Reading mutations in a minibinder against Pin1

The target is a plant peptidyl-prolyl cis-trans isomerase, Pin1.

Target sequence: MASRDQVKASHILIKHQGSRRKASWKDPEGKIILTTTREAAVEQLKSIREDIVSGKANFEEVATRVSDCSSAKRGGDLGSFGRGQMQKPFEEATYALKVGDISDIVDTDSGVHIIKRTA

Starting binder sequence: DSDEEIRRIARKFRPLFRRLLREGADNDRAMNRFIQAILNSEDGRKFGKRFLSDQFGYTLSDISDDKLFYFLEDKISNKELVEKMAEFLKQYQ

Backbone model:
Amino acid sequence: MASRDQVKASHILIKHQGSRRKASWKDPEGKIILTTTREAAVEQLKSIREDIVSGKANFEEVATRVSDCSSAKRGGDLGSFGRGQMQKPFEEATYALKVGDISDIVDTDSGVHIIKRTA
Amino acid sequence: DSDEEIRRIARKFRPLFRRLLREGADNDRAMNRFIQAILNSEDGRKFGKRFLSDQFGYTLSDISDDKLFYFLEDKISNKELVEKMAEFLKQYQ
Repeated sequence: MASRDQVKASHILIKHQGSRRKASWKDPEGKIILTTTREAAVEQLKSIREDIVSGKANFEEVATRVSDCSSAKRGGDLGSFGRGQMQKPFEEATYALKVGDISDIVDTDSGVHIIKRTA
Repeated sequence: DSDEEIRRIARKFRPLFRRLLREGADNDRAMNRFIQAILNSEDGRKFGKRFLSDQFGYTLSDISDDKLFYFLEDKISNKELVEKMAEFLKQYQ
């Protein structure tokens, strides 16, 4: 697996009632997660995406506040990865992005994401 | 890093793992607390990277903190983590 086929990405993850692990660094008892439907998580993330794309919000600042992944502590940054290293829907969405672009809603077993490709 | 360093660190994590076992592998709160204990300190991250290397065949020098975070928080299931961690800790009694 050549290092030149790698990408870099950041993401915002919102967990919900269907997530395979219903606790996170920011919601360790799952109080919010256990009461969040998938549909509500998607709606929240769509609103976040609109705010970011329109310039009303900064991706990294929102990730720090909102994301259920501990990459929130780094503005959502997941660093570099290659094929075969992430969940398949996440990988496919990231490789399809141009550098600088933000994905539509991506659904994985972890929850729902938006992904920003940074390299 | 060295087996001695990892054995020293394992002494800190073995009681946390035993607590996780008492609470149950399907207890997402307990699992998350265990995972966060690994991720939130430099010693924990060294321990976690060695766990990935030994149990999943990753080359230790290729495991960044970001890959460790992803693997423990998103990729590995609760059941697999418990099974593999039990085996890993036996190596470092």

Nothing here is measured; every structure and every effect on binding is predicted.

The first mutant changes the binder's tyrosine 70 to glutamine. In helix 4, Tyr70 rests against target Met86 and hydrogen-bonds to the backbone of target Gln87. With this mutation, predicted binding weakens sharply. No reliable bound arrangement emerges, which suggests that a flexible amide cannot stand in for the aromatic ring. Tyrosine stays.

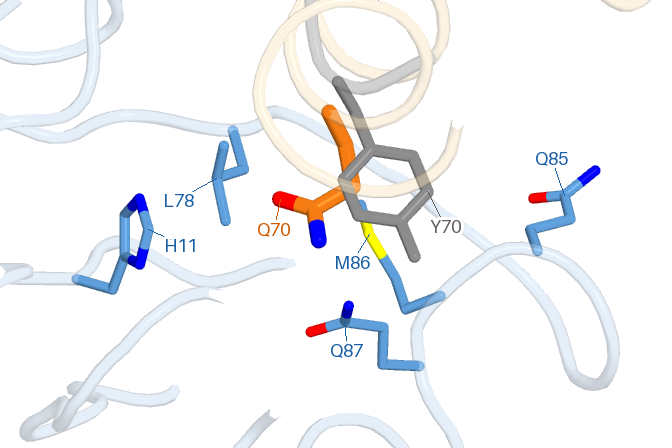
Tyrosine 70 to glutamine, with the old side chain in gray, the new one in orange and target His11, Leu78, Gln85, Met86 and Gln87 in blue. Dashes in these pictures mark polar contacts in a single prediction; the discussion ignores those that don't recur across predictions.

Also in helix 4, the binder's Asp74 hydrogen-bonds through its backbone to target Arg20. When you change aspartate 74 to asparagine, predicted affinity rises greatly. The backbone now also bonds to target Gln87 and Ser110, and the side chain bonds to Ser110. A neutral amide, which can donate hydrogen bonds as well as accept them, probably suits this spot better than a carboxylate. This mutant becomes the best design so far, and the next mutation builds on it.

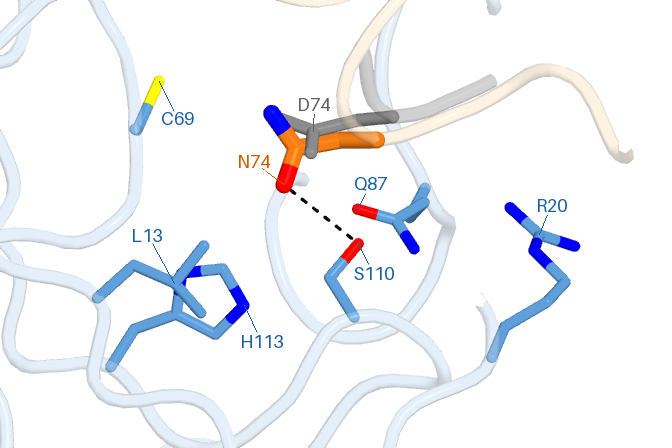
Aspartate 74 to asparagine, with target residues including Arg20, Gln87 and Ser110.

In helix 2, the binder's Gln36 lies against target Trp25. As for changing glutamine 36 to asparagine, modelled binding suffers badly. Asn36 finds no lasting contact, and binder Asn32 loses its hold on target Ser24. One methylene shorter, the side chain apparently cannot reach the tryptophan, so glutamine is retained.

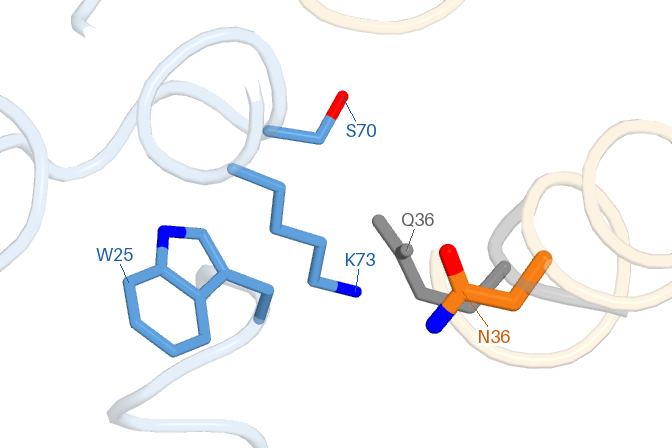
Glutamine 36 to asparagine, beside target Trp25, Ser70 and Lys73.

The next mutant changes tyrosine 70 to aspartate. In the best design so far, Tyr70 touches target Leu78, Met86 and Gln87, bonding to the glutamine's backbone and side chain. In silico, the mutation should lower affinity steeply. The binder can no longer be placed with confidence, plausibly because a short, charged group is a poor partner for leucine and methionine. The mutation is dropped.

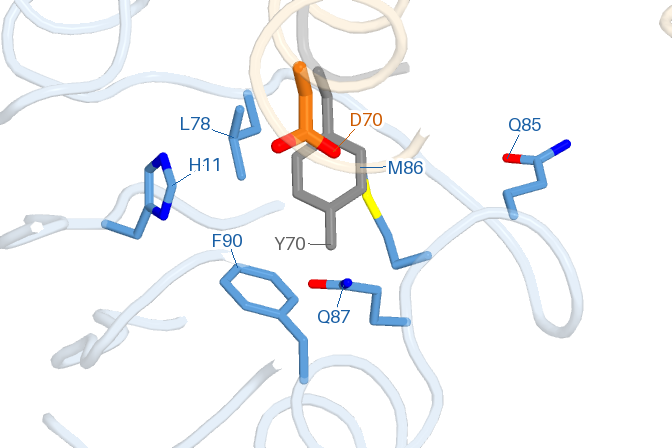
Tyrosine 70 to aspartate, among target residues including Leu78, Met86 and Gln87.

Glutamate 73 to tyrosine alters a helix 4 residue that sits against target Ser70, bonds to that serine's side chain and backbone, and uses its own backbone to bond to target Arg21. With tyrosine installed, the design is expected to prove a far inferior binder. No dependable complex is predicted; the ring may be too bulky for this close polar contact. Glu73 remains.

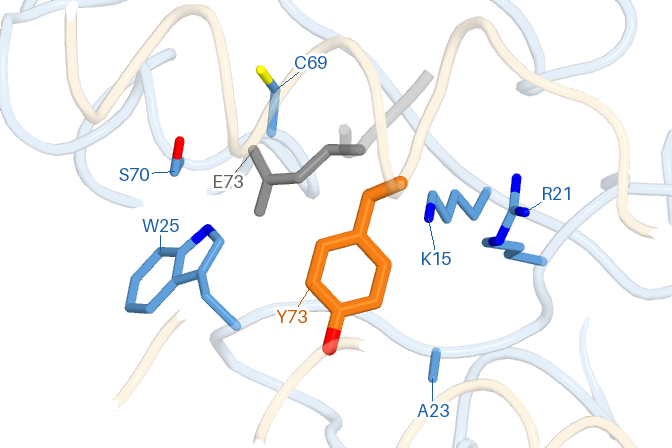
Glutamate 73 to tyrosine, with target residues including Arg21, Trp25, Cys69 and Ser70.

Phenylalanine 69 to alanine removes a helix 4 ring that leans on target Ser70. With this mutation, predicted binding improves. Ala69 only grazes the serine, so added contact does not explain the gain. Perhaps the large nonpolar ring crowds a polar patch. Ala69 joins Asn74 in the best design so far.

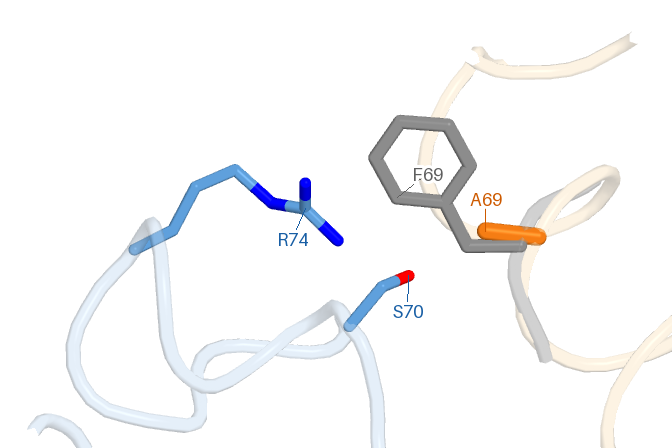
Phenylalanine 69 to alanine, near target Ser70 and Arg74.

Glutamate 73 to serine returns to the binder residue that bonds to target Ser70 and Arg21. When you put serine here, computed affinity falls. Ser73 keeps the bonds to Ser70 and touches target Cys69, but loses the backbone bond to Arg21. New contacts elsewhere, including binder Gln36 with target Ser70, do not compensate. Glutamate's reach and charge may help seat this stretch near the arginine, and it is kept.

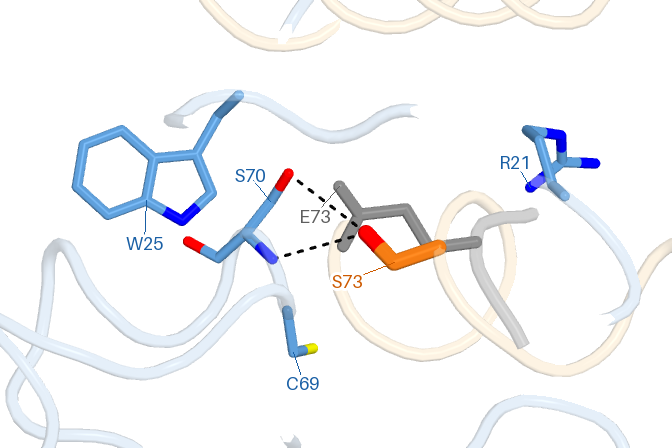
Glutamate 73 to serine, with target Arg21, Trp25, Cys69 and Ser70.

The binder's Asn32, in helix 2, fits against target Ala23 and Ser24 and hydrogen-bonds to the Ser24 backbone. On changing asparagine 32 to glutamine, predicted binding suffers. Gln32 still touches both residues but loses the bond, and binder Gln36 comes away from target Trp25. The extra methylene probably carries the amide out of position. Asparagine stays.

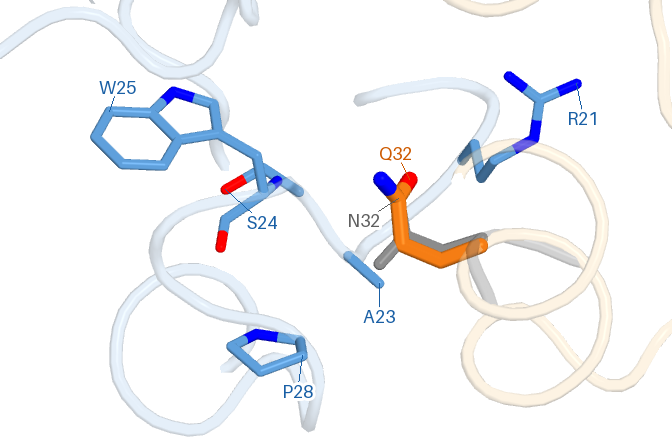
Asparagine 32 to glutamine, beside target residues including Ala23, Ser24 and Trp25.

Arginine 29 to alanine trims a helix 2 side chain that forms a salt bridge with target Glu29. In silico, this should leave affinity about the same. Ala29 still touches Glu29, binder Arg33 takes over the salt bridge, and binder Asn40 gains a bond to target Lys73. The neighboring arginine seems to cover the loss. The mutation is not carried forward.

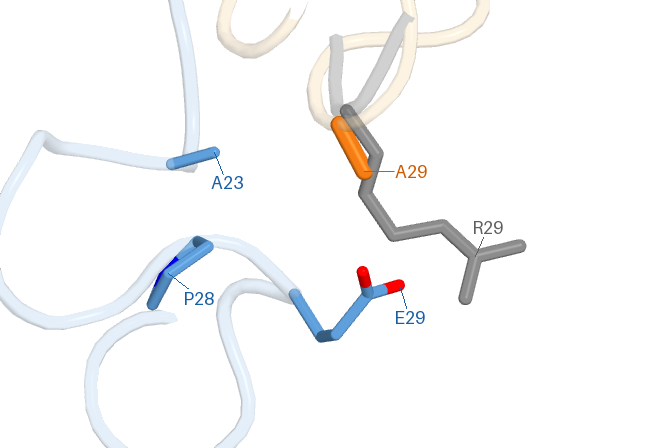
Arginine 29 to alanine, with target Ala23, Pro28 and Glu29.

Asparagine 74 to valine replaces a binder residue whose side chain bonds to target Ser110 and whose backbone bonds to target Arg20 and Gln87. With valine installed, the design is predicted to be an inferior binder. Val74 touches target Cys69 and makes backbone bonds to Arg20 and Ser110, but the Gln87 bond and the side-chain bond are gone. This again points to the value of the amide, and Asn74 is retained.

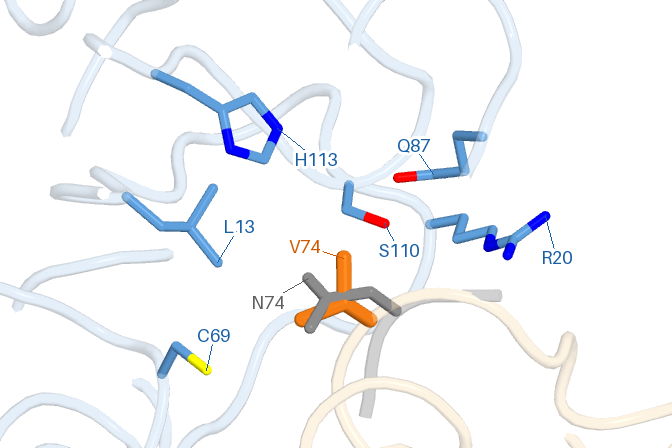
Asparagine 74 to valine, among target residues including Arg20, Cys69, Gln87 and Ser110.

Tyrosine 70 to valine puts a small hydrophobic group where the binder's ring meets target Leu78, Met86 and Gln87. With this mutation, modelled binding weakens greatly. Val70 reaches only Met86, and binder Asn74 loses its bond to target Ser110. Taken with the glutamine and aspartate mutants, this suggests that the site needs tyrosine's broad ring, perhaps along with its hydroxyl. Tyr70 stays.

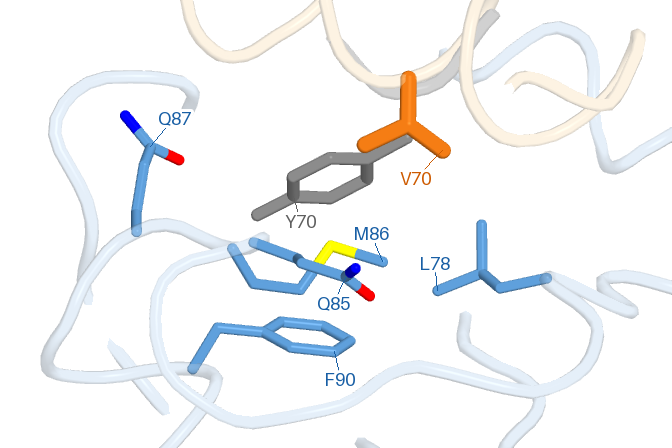
Tyrosine 70 to valine, with target Leu78, Gln85, Met86, Gln87 and Phe90.

Asparagine 32 to leucine removes the binder amide that lies by target Ala23 and bonds to the backbone of target Ser24. When you put leucine here, predicted affinity falls steeply. Leu32 touches both residues and target Pro28, but cannot make the bond. Other contacts go too, including binder Gln36 with target Trp25 and binder Tyr70 with the target Gln87 backbone. As with glutamine, surface contact seems no substitute for a well-placed hydrogen bond, and the mutant is set aside.

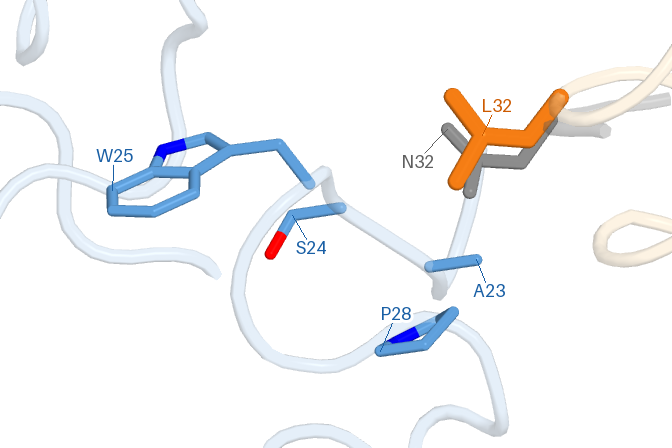
Asparagine 32 to leucine, beside target Ala23, Ser24, Trp25 and Pro28.

In the loop after helix 4, the binder's Ile76 bonds to target Arg21 through its backbone. As for changing isoleucine 76 to valine, computed binding is essentially unaffected. Val76 makes the same bond, which probably depends little on the missing carbon. The best design so far keeps isoleucine.

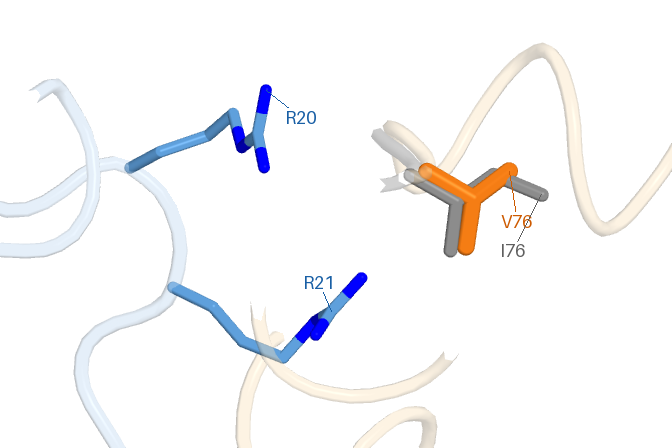
Isoleucine 76 to valine, near target Arg20 and Arg21.

Leucine 72 to glutamate brings charge to a helix 4 residue that also meets target Arg21 through its backbone. In silico, this should lower affinity greatly. Glu72 bonds to target Ser70, and its backbone switches to target Arg20. Meanwhile binder Glu73 loses its bonds to Arg21 and the Ser70 backbone. Despite several new bonds elsewhere, the added glutamate appears to compete with its neighbor and disturb the fit. Leucine remains.

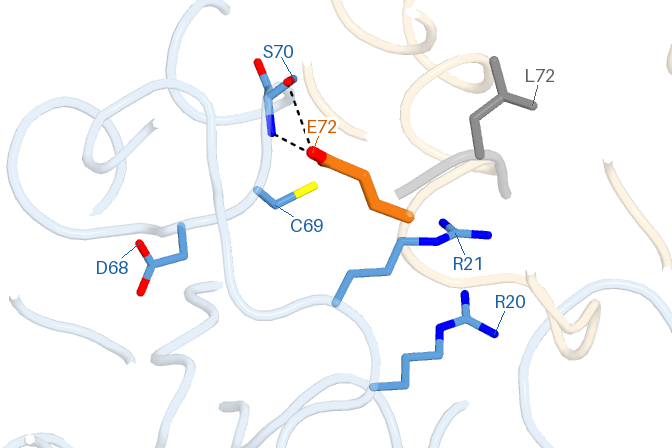
Leucine 72 to glutamate, with the old binder laid onto the new pose and target Arg20, Arg21, Asp68, Cys69 and Ser70 drawn.

Aspartate 66 to glycine removes a helix 4 side chain that touches target Leu78 and forms a salt bridge with target Arg74, while lying close to target Asp77. With glycine installed, the design is expected to prove a far superior binder. Gly66 only brushes the target, but binder Gln36, Asn40 and Tyr58 gain contacts with target Ser70, Lys73 and Gln85, respectively, while some contact with target Arg20 and Arg21 is lost. Relieving repulsion between the aspartates, or simply making room, may outweigh the salt bridge. Gly66 is carried forward with Ala69 and Asn74.

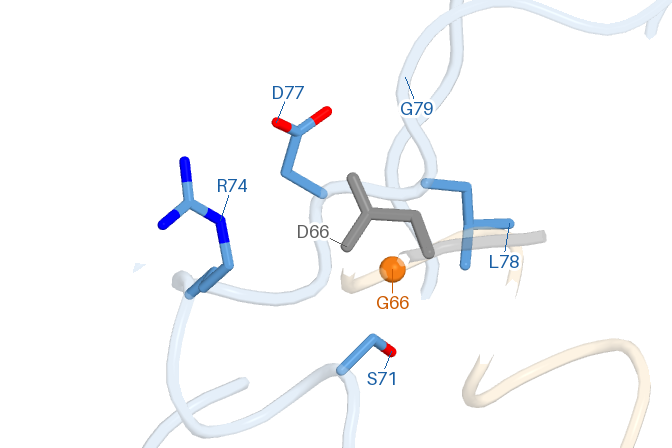
Aspartate 66 to glycine, with target Ser71, Arg74, Asp77, Leu78 and Gly79.

Methionine 31 to aspartate changes a helix 2 residue that lies along target Arg21. With this mutation, predicted binding weakens. Asp31 hardly reaches the arginine, and binder Ile76 loses its backbone bond to it. Opposite charges do not guarantee a salt bridge, and the longer, nonpolar methionine may hold Arg21 in place for other partners. Met31 stays.

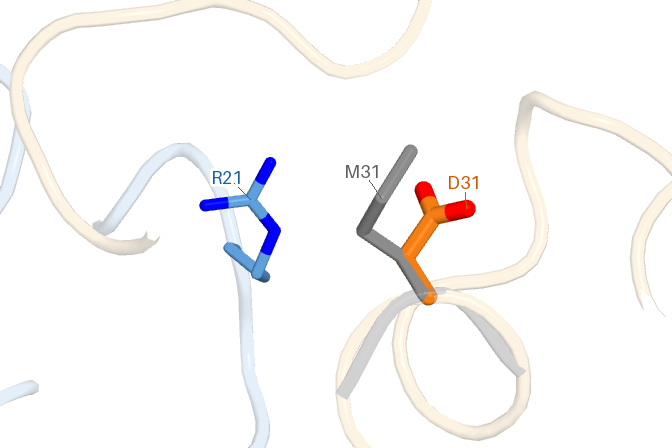
Methionine 31 to aspartate, beside target Arg21.

The binder's loop residue Tyr58 rests on target Gln85. When you change tyrosine 58 to phenylalanine, modelled affinity roughly holds. Phe58 keeps that contact, although binder Tyr70 no longer presses against target Gln87. The hydroxyl at position 58 seems dispensable, but the mutation is not adopted.

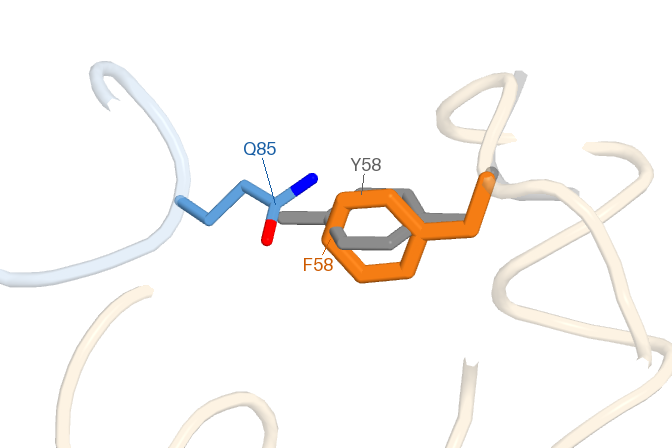
Tyrosine 58 to phenylalanine, next to target Gln85.

In helix 5, the binder's Asn78 hydrogen-bonds to target Arg21. On changing asparagine 78 to glutamine, predicted binding is largely unaffected. Gln78 loses the bond and only skims the arginine. That bond probably adds little when other binder residues already hold Arg21. Asparagine is left in place.

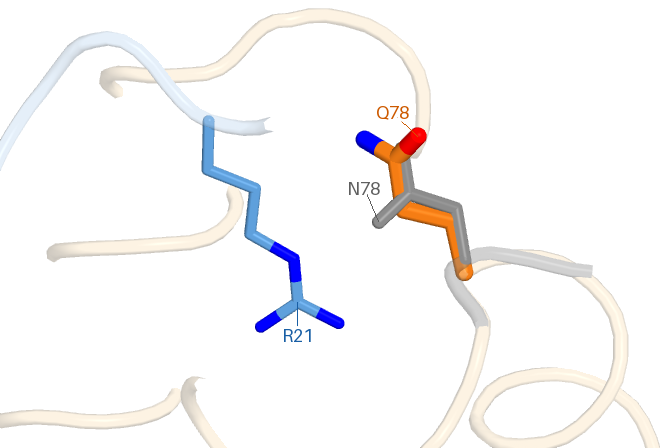
Asparagine 78 to glutamine, near target Arg21.

Serine 64 to isoleucine alters a binder loop residue that hydrogen-bonds to the backbone of target Leu78. In silico, this should not appreciably alter affinity. Ile64 lies against target Asp77, Leu78 and Gly79, but the serine's bond disappears, as does a backbone bond between binder Lys67 and Leu78. The gains and losses seem to cancel, and Ser64 stays.

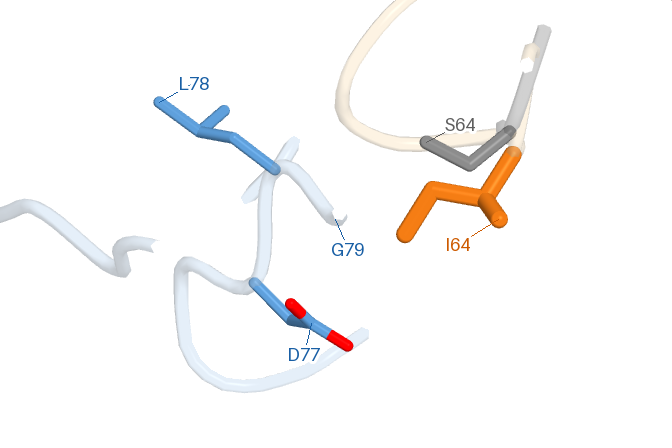
Serine 64 to isoleucine, with target Asp77, Leu78 and Gly79.

The best design overall combines aspartate 66 to glycine, phenylalanine 69 to alanine and aspartate 74 to asparagine, and is predicted to bind far better than the starting binder.

Final binder sequence: DSDEEIRRIARKFRPLFRRLLREGADNDRAMNRFIQAILNSEDGRKFGKRFLSDQFGYTLSDISDGKLAYFLENKISNKELVEKMAEFLKQYQ

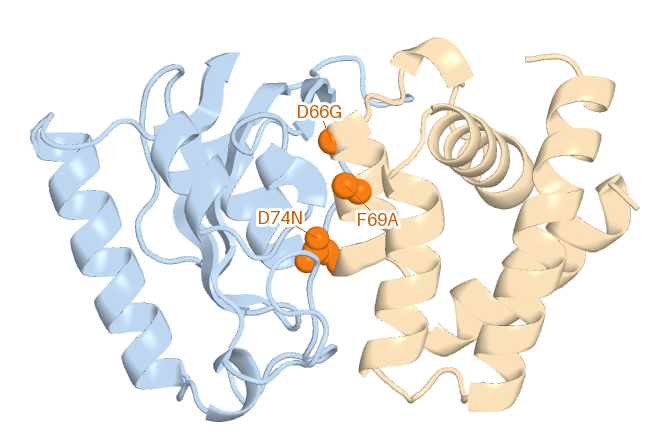
The whole final complex, with the target in pale blue, the binder in pale orange and the side chains that differ from the start as orange spheres.

Against this target, the predictions favor an interface carried by binder helices 4 and 2. On helix 4, they favor tyrosine at 70, whose ring lies among target His11, Leu78, Met86 and Phe90 and whose hydroxyl bonds to target Gln87. They favor glutamate at 73 for target Ser70, a neutral amide at 74 for target Ser110, and small residues at 66 and 69. The binder backbone from 72 to 76 supplies hydrogen bonds to target Arg20 and Arg21.

On helix 2, the predictions favor side chains of suitable reach: methionine at 31 along target Arg21, asparagine at 32 for the target Ser24 backbone, and glutamine at 36 against target Trp25. Binder positions 29, 58, 64, 76 and 78 each tolerate the one substitution tried. The predictions argue against acidic side chains at 31, 66, 70, 72 and 74, bulky rings at 69 and 73, smaller replacements for Tyr70, and changes in amide length at 32 and 36.